# Tuning a nanobody against a bacterial nucleotidyltransferase domain

Our starting design is a 118-residue nanobody set against a helix and neighboring strand of a bacterial nucleotidyltransferase domain-containing protein. Every structure here is predicted, and every verdict on binding comes from scoring those models rather than from experiment.

Target sequence: MTIKRLVLEKGKLVFEKFGIRKVILFGSVADNLCHERSDLDILVMPLSNDKYWEFRHELEEALDVPIDLYTKNDDPVIVKKILSRGETLYEI

Starting nanobody: QVQLVESGGGLVQPGGSLRLSCAASGFTFSSYHMNWYRQVPGQGLEWVTSIETDGSTYYADSVKGRFTVSRDNPKSTVSLQMNSLKPEDTGVYYCMAGLRSLRAGDHWGQGTQVTVSS

Predicted structure:
């Protein structure tokens, strides 16, 4: 099972619970340069600040991997790069 | 050496109160968001509350109105006041210091036991 399929299959219920409409995977995992124990670099939207820590925790529990979690509230330069270079795995 | 040490756990009757404390050292405390998690028997690890560097606080629905998180940056401590305790609040409570996007920057304590029982 690819890490991309894992995110979609194991993460979907968490995305639905938190009202996530878009999930973008990027970094070494997105480029299939992942070795083992790589963190997942993920941007999700929408996610309000008051749900950040709860969502990150629930997603890490569901995926059983560490997550570097970005939102639109991060540095705009970083967010723009993710949106232009990342792979959209989930969009509704 | 980075260290987070929780204290204040114990045995308390339902409806009672406890105050947990987490003492931090070895890093710039005021730059980290502070979090409480709990390991509930049979349910795994659960996020409880966060207090961010700007003082904003957030709570899990199960503890809203009963728990209050606070931080004292000069003393490098975060506290959790737990009121109206219920048996389902039983667990090991962990303090965590985090940077948002950078997961590798998280620091965890060893935990303190809270038992709510008649």
């Amino acid at each position: 099972m690819t890490i991309k399929r894992l995110v979609l299959e194991k993460g979907k219920l968490v995305f639905e619970k938190f009202g996530i409409r878009k999930v973008i995977l990027f970094g070494s995992v997105a480029d299939n340069l992942c070795h083992e124990r790589s963190d997942l670099d993920i941007l999700v939207m929408p996610l309000s600040n008051d749900k950040y820590w709860e969502f990150r925790h629930e997603l890490e529990e569901a995926l059983d991997v560490p997550i570097d979690l970005y939102t639109k509230n991060d540095d705009p330069v970083i967010v723009k790069k993710i949106l232009s270079r990342g792979e959209t795995l989930y969009e509704i | 050496q980075v260290q987070l040490v929780e204290s204040g756990g114990g045995l308390v009757q339902p409806g009672g109160s406890l105050r947990l404390s987490c003492a931090a050292s070895g890093f710039t405390f005021s730059s980290y968001h502070m979090n409480w998690y709990r390991q509930v028997p049979g349910q795994g690890l659960e996020w409880v509350t966060s207090i961010e560097t700007d003082g904003s606080t957030y709570y899990a629905d199960s503890v809203k109105g009963r728990f209050t998180v606070s931080r004292d940056n000069p003393k490098s401590t975060v506290s959790l006041q737990m009121n109206s305790l219920k048996p389902e609040d039983t667990g090991v409570y962990y303090c965590m210091a985090g940077l948002r996007s950078l997961r590798a920057g998280d620091h965890w304590g060893q935990g303190t036991q809270v038992t709510v029982s008649s």

Numbering is sequential along each chain. The nanobody surrounds the target's helical Trp53 with His33, Asn35, Trp47, Ser50, Glu52 and Met96. Its framework residues Tyr37, Leu45 and Trp47 meet target His57, and its Tyr58 rests against target Asn49 and Asp50. From the CDR3 loop, Arg100 grips the helix, Ser101 reaches target Tyr70 and Asp74, and Arg103 and Asp106 form salt bridges with target Glu60 and Arg56, respectively.

Each variant mutates the template, meaning the best nanobody so far, and is compared with it.

## L99F and R103L

What happens when CDR3 becomes more hydrophobic?

Result: The variant ranks lower and is not kept. The nanobody sits differently, with its Phe99 against target Val77 and Ile78. Leu103 has no lasting contact, whereas arginine paired with target Glu60 and hydrogen-bonded to Asp68. Losing that anchor may contribute to the shift.

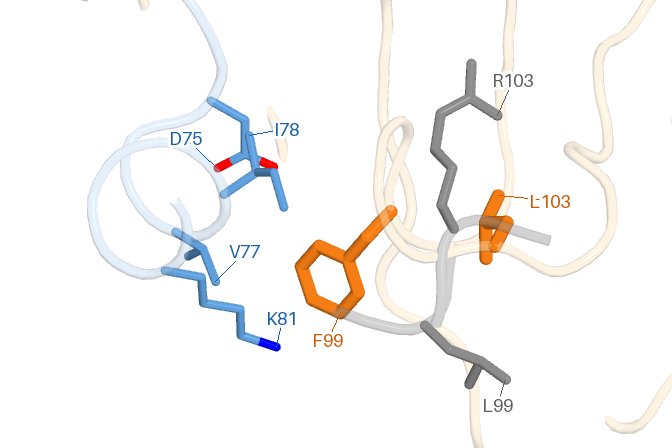
R103L and L99F near target Asp75, Val77, Ile78 and Lys81, with the old binder overlaid on the new pose (old side chains gray, new orange, target blue). Each close-up shows one of several predicted models, with close polar atoms joined by dashes; a bond that most other predictions lack is treated as absent in the text.

## S50A, D54S and S101K

How do two smaller CDR2 residues and a CDR3 lysine fare?

Result: This combination outperforms the template in silico and replaces it. Like the serine before it, Lys101 touches target Tyr70, but it turns the hydrogen bond with Asp74 into a salt bridge and also bonds to the Leu69 backbone. The nanobody's Ala50 stays against target Trp53, and its position 54 remains out of contact. Lysine's reach and charge plausibly help, though the mutations are not tested separately.

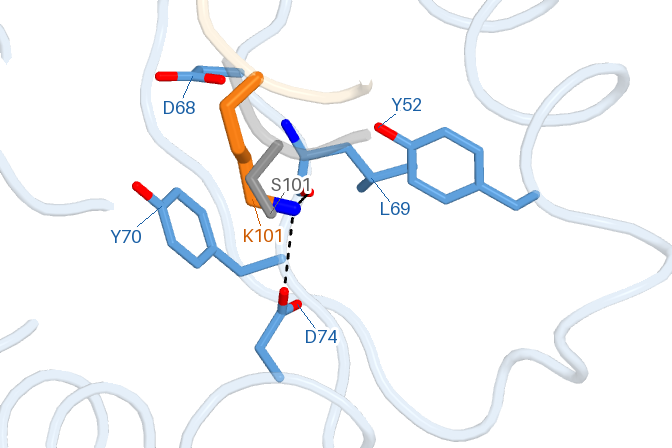
S101K beside target Leu69, Tyr70 and Asp74.

## Y58W

Does a larger ring suit this CDR2 position?

Result: Binding is predicted to be weaker, so tyrosine stays. Trp58 meets the same target residues, Asn49 and Asp50, while the nanobody's Arg100 loses its backbone hydrogen bond to target Arg56. The extra bulk seems to bring no new partner.

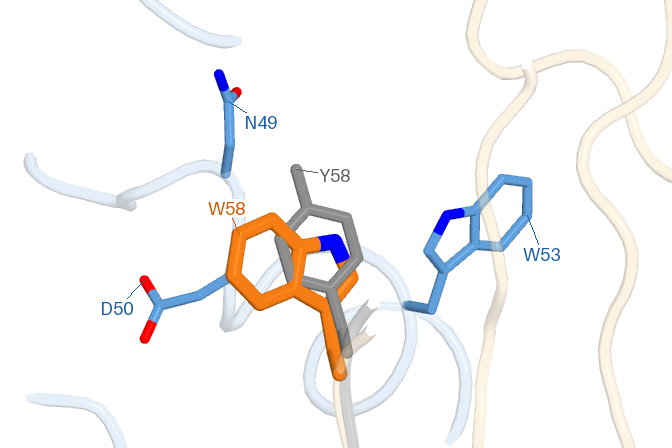
Y58W with target Asn49, Asp50 and Trp53.

## Y58D, G98E and K101R

What about two new acids and a different base?

Result: The variant ranks far lower and is dropped. It cannot be placed reliably on the target, so its contacts are unknown. Asp58 could be repelled by target Asp50, and Glu98 puts a charge where glycine skimmed target Trp53, but neither explanation is isolated.

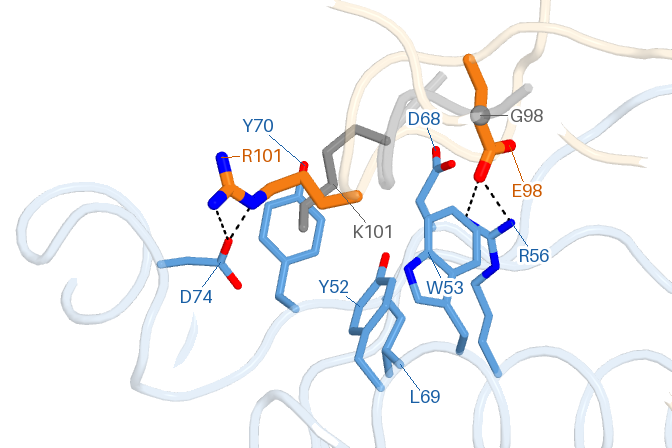
K101R and G98E with target Trp53, Arg56, Tyr70 and Asp74.

## G98L and K101N

How does CDR3 respond to leucine and a neutral amide?

Result: It underperforms heavily in silico, leaving the template unchanged. Leu98 presses against target Trp53 and Arg56, and Asn101 retains only a hydrogen bond to target Asp74 in place of the salt bridge. The nanobody's Arg100 also loses its bonds to target Asn49 and Tyr52, suggesting that the loop is displaced.

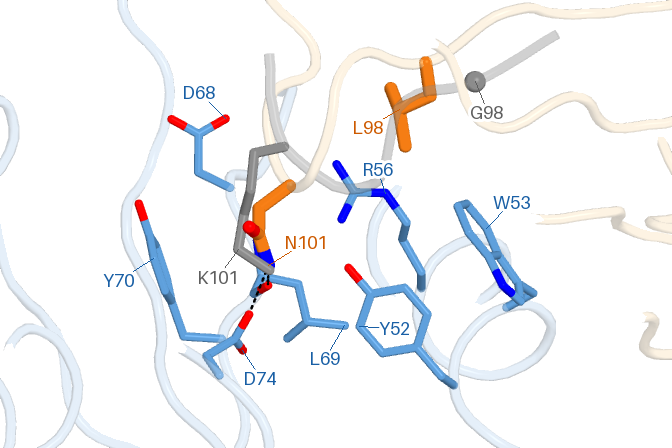
K101N and G98L with target Trp53, Arg56, Leu69 and Asp74.

## Y58R, M96R and R103V

Can arginine move from position 103 to positions 58 and 96?

Result: Predicted binding is much weaker, and the variant is set aside. No dependable binding mode emerges. Valine cannot form the salt bridge to target Glu60, and Arg96 may bring positive charge too near target Arg56.

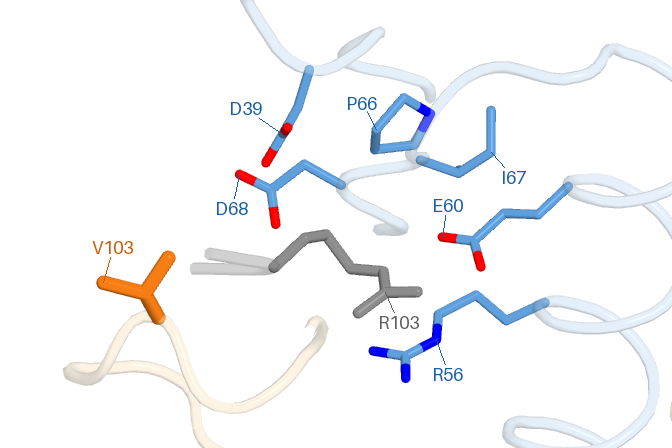
R103V near target Arg56, Glu60 and Asp68, with the variant overlaid on the earlier pose.

## R100M, L102V and R103K

What follows from three substitutions in the middle of CDR3?

Result: The ranking falls sharply, and none is kept. Met100 still lies against target Tyr52 and Trp53 but lacks arginine's hydrogen bonds. Lys103 touches target Asp39 instead of pairing with Glu60, while Val102, like leucine, only grazes target Asp68. The nanobody's Lys101 also lets go of target Leu69 and Tyr70.

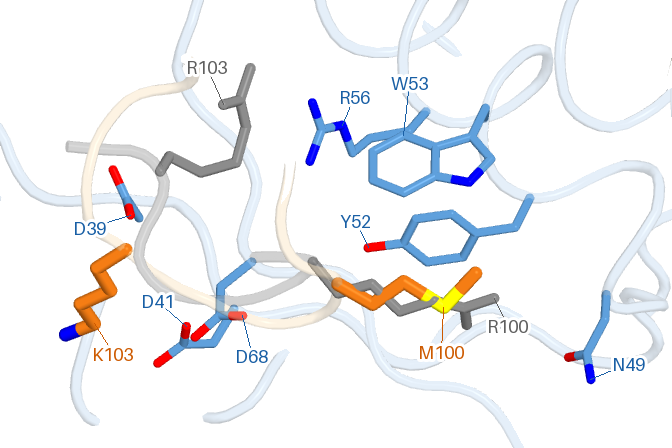
R100M and R103K with target Asp39, Asn49, Tyr52 and Trp53.

## A50L, E52G and R100F

How does a less polar setting suit target Trp53?

Result: This variant ranks far below the template and is discarded. Its placement is too uncertain to read contacts from. Gly52 cannot supply glutamate's hydrogen bond to target Trp53, and Leu50 or Phe100 may crowd that ring.

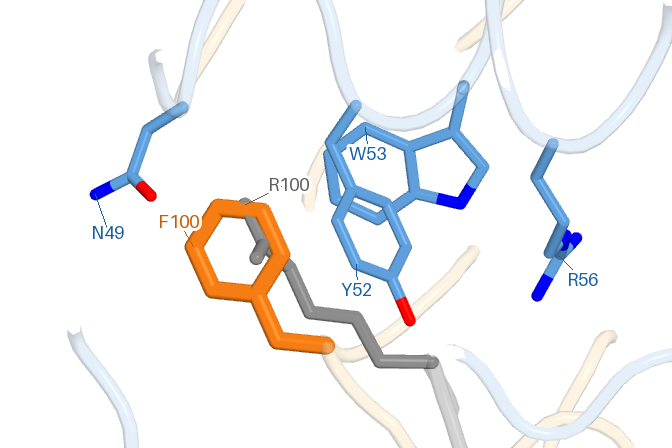
R100F with target Asn49, Tyr52, Trp53 and Arg56.

## H33L

Can leucine stand in for the CDR1 histidine?

Result: The nanobody is predicted to bind much more weakly, so histidine remains. This mutation alone leaves the model without a trustworthy pose. His33's flat, polar ring probably fits against target Trp53 in a way that branched leucine cannot.

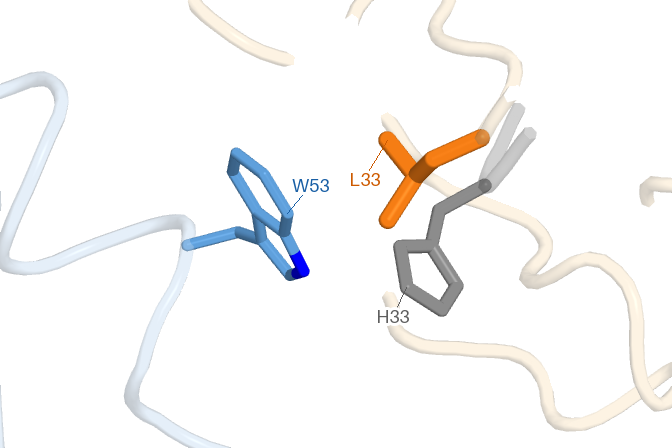
H33L beside target Trp53.

## N35Y and L99I

What do an added ring and a leucine isomer do?

Result: The pair underperforms by a wide margin in silico and is dropped, with no reliable complex to inspect. The nanobody's Asn35 sat against target Trp53, where tyrosine may not fit. Leu99 only brushed that residue, but an effect of isoleucine cannot be excluded.

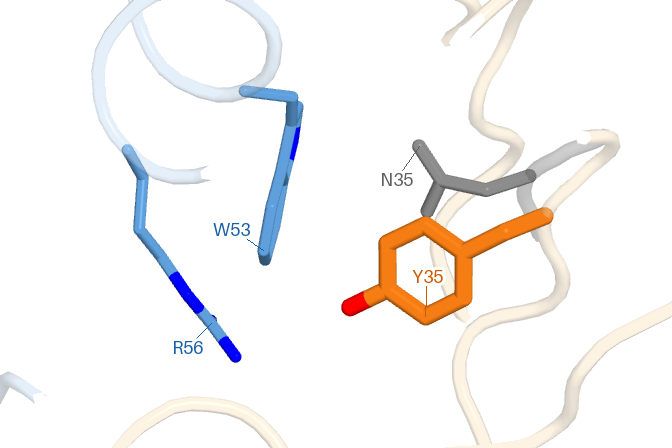
N35Y near target Trp53 and Arg56.

## R103K

Does it matter which base occupies position 103?

Result: The ranking is essentially unchanged, and the template keeps arginine. Lys103 preserves the salt bridge to target Glu60 and likewise lies beside the positive Arg56. Either long, basic side chain appears adequate in this loop.

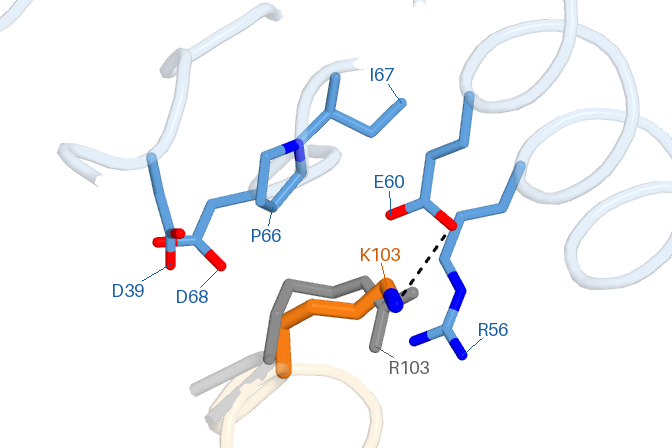
R103K with target Arg56, Glu60 and Asp68.

## M96W

How does tryptophan fare at the base of CDR3?

Result: It ranks far lower, so methionine stays. Trp96 makes fuller contact with target Trp53, but the nanobody's Asn35 loses touch with that ring, its Arg100 loses the bond to target Asn49, and its Asp106 no longer pairs with target Arg56. The bulk apparently disturbs its neighbors.

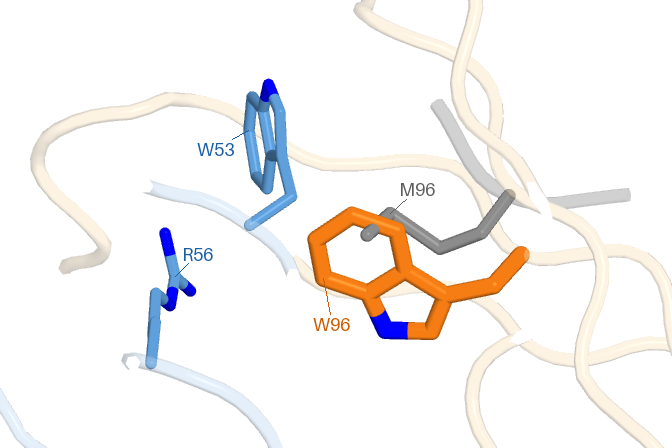
M96W beside target Trp53 and Arg56.

## D106S

What if this CDR3 acid becomes a serine?

Result: Predicted binding weakens greatly, and aspartate is retained. The salt bridge to target Arg56 disappears, with no replacement from Ser106, and the nanobody's Lys64 comes near the like-charged target Lys51. A negative charge seems valuable near Arg56, perhaps offsetting the basic CDR3.

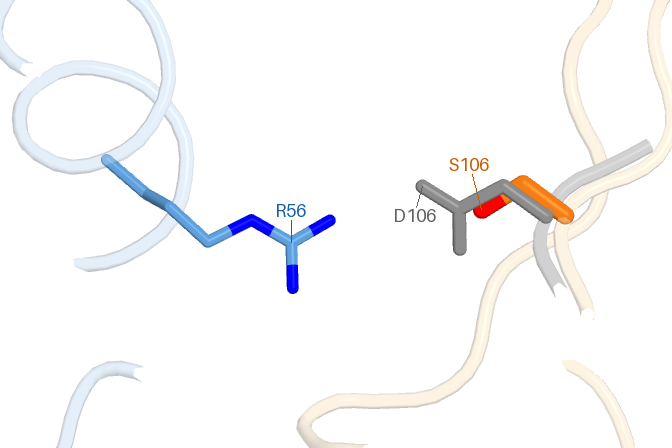
D106S near target Arg56.

## R100K

How does lysine compare with arginine against the helix?

Result: The variant is predicted to bind more tightly and becomes the template. Lys100 still lies along target Tyr52 and Trp53 and keeps the backbone hydrogen bonds to Tyr52 and Arg56, giving up only the bond to Asn49. The contacts do not explain the gain.

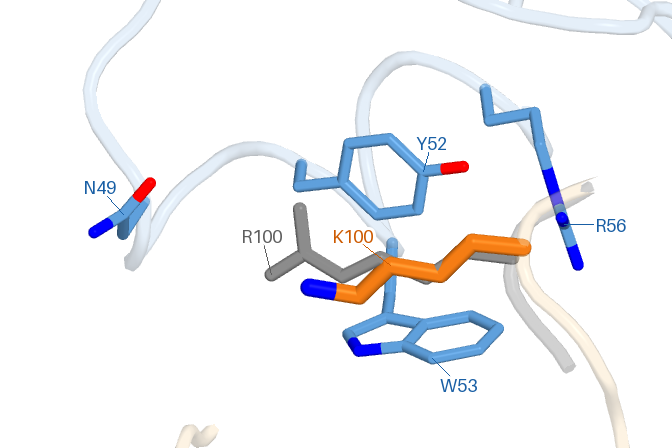
R100K with target Asn49, Tyr52, Trp53 and Arg56.

## Y58W and G98A

What happens when tryptophan at 58 is paired with alanine at 98?

Result: Together they rank much lower and are not adopted. Ala98 meets target Trp53 more fully than glycine did, while Trp58 keeps tyrosine's partners, target Asn49 and Asp50. Y58W was unfavorable alone, but these contacts do not account for so large a drop.

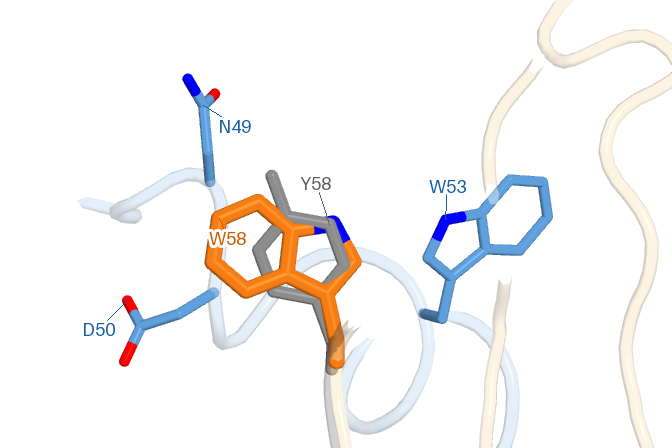
Y58W next to target Asn49, Asp50 and Trp53.

## A50V, G98F and R103H

How do two larger hydrophobes and a histidine fare?

Result: The variant strongly underperforms in silico, and the template stands. Val50 and Phe98 both touch target Trp53, but the nanobody's Lys100 loses that contact. His103 trades the Glu60 salt bridge for target Asp68 and Tyr70. Crowding and lost charge could both contribute.

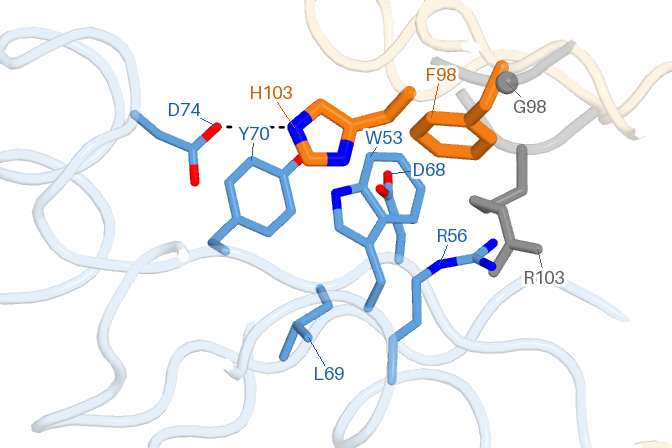
R103H and G98F with target Trp53, Arg56, Asp68 and Tyr70, the old binder overlaid on the new pose.

## G98A and L102G

What if CDR3 gains a methyl group and loses a leucine side chain?

Result: This variant ranks higher and is carried forward. Ala98 nestles against target Trp53, and Gly102 forms a backbone hydrogen bond to target Asp68, which leucine only grazed. The nanobody's Lys101 now touches Asp68 too, and its Arg103 gains a backbone bond to target Asp39 while losing a bond to Ile67. Glycine may let the loop settle against the strand, though neither mutation is tested alone.

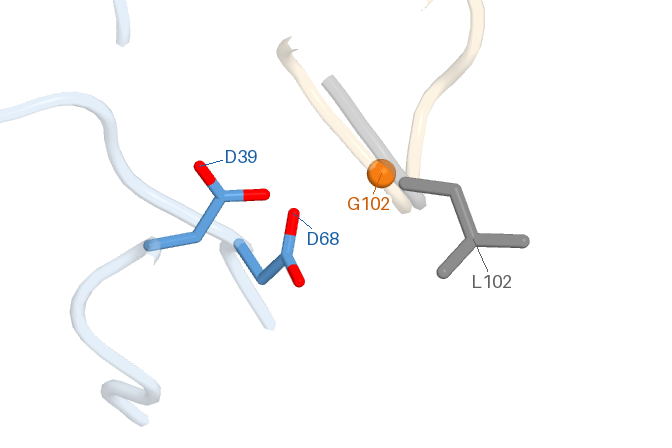
L102G beside target Asp39 and Asp68.

## T57I, Y58F and K101R

How do a less polar CDR2 and arginine at 101 perform?

Result: Binding is predicted to be weaker, so the template stays. The nanobody's position 57 remains out of contact, and Phe58 keeps tyrosine's partners. Arg101 holds the salt bridge to target Asp74 but leaves Asp68, Leu69 and Tyr70. Backbone bonds from the nanobody's Leu99, Gly102 and Arg103 also vanish, suggesting a loosened loop.

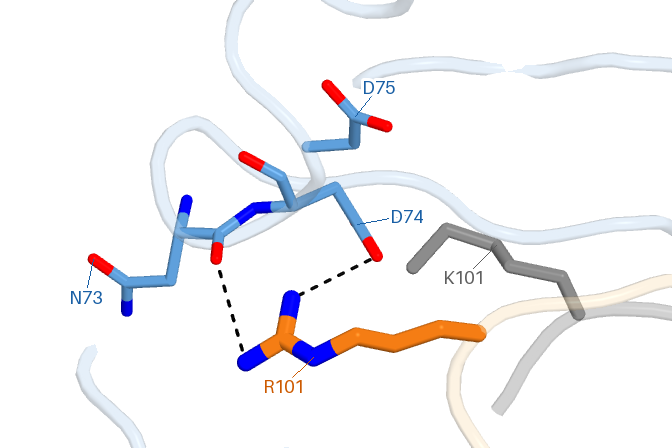
K101R near target Asn73, Asp74 and Asp75, with the old binder overlaid on the new pose.

## What this target wants

The best design carries S50A, D54S, G98A, R100K, S101K and L102G. It ranks far above the start, with a confidently predicted interface.

Final nanobody: QVQLVESGGGLVQPGGSLRLSCAASGFTFSSYHMNWYRQVPGQGLEWVTAIETSGSTYYADSVKGRFTVSRDNPKSTVSLQMNSLKPEDTGVYYCMAALKKGRAGDHWGQGTQVTVSS

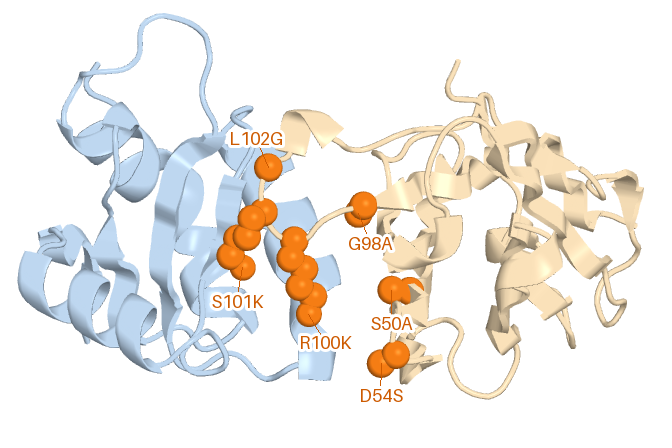
The final complex, with the target pale blue, the nanobody pale orange and the mutated side chains as orange spheres.

The predictions favor a close fit around target Trp53, built from the nanobody's His33, Asn35, Trp47, a hydrogen-bonding Glu52 and small alanines at 50 and 98. On either side, the framework covers target His57 and Tyr58 covers target Asn49 and Asp50.

In CDR3, they favor lysine at 100 against target Tyr52 and Trp53, lysine at 101 reaching target Asp74, glycine at 102 beside target Asp68, and a long base at 103 for target Glu60. Asp106 looks worth keeping, although its salt bridge to target Arg56 is not a steady feature of the final model.

The models argue against replacing His33 with leucine, putting tryptophan at 58 or 96, or removing CDR3's charges. Larger residues at 35, 50 and 98 also appear only in lower-ranked combinations. Around Trp53, added contact is worth little if the rest of the nanobody loses its hold.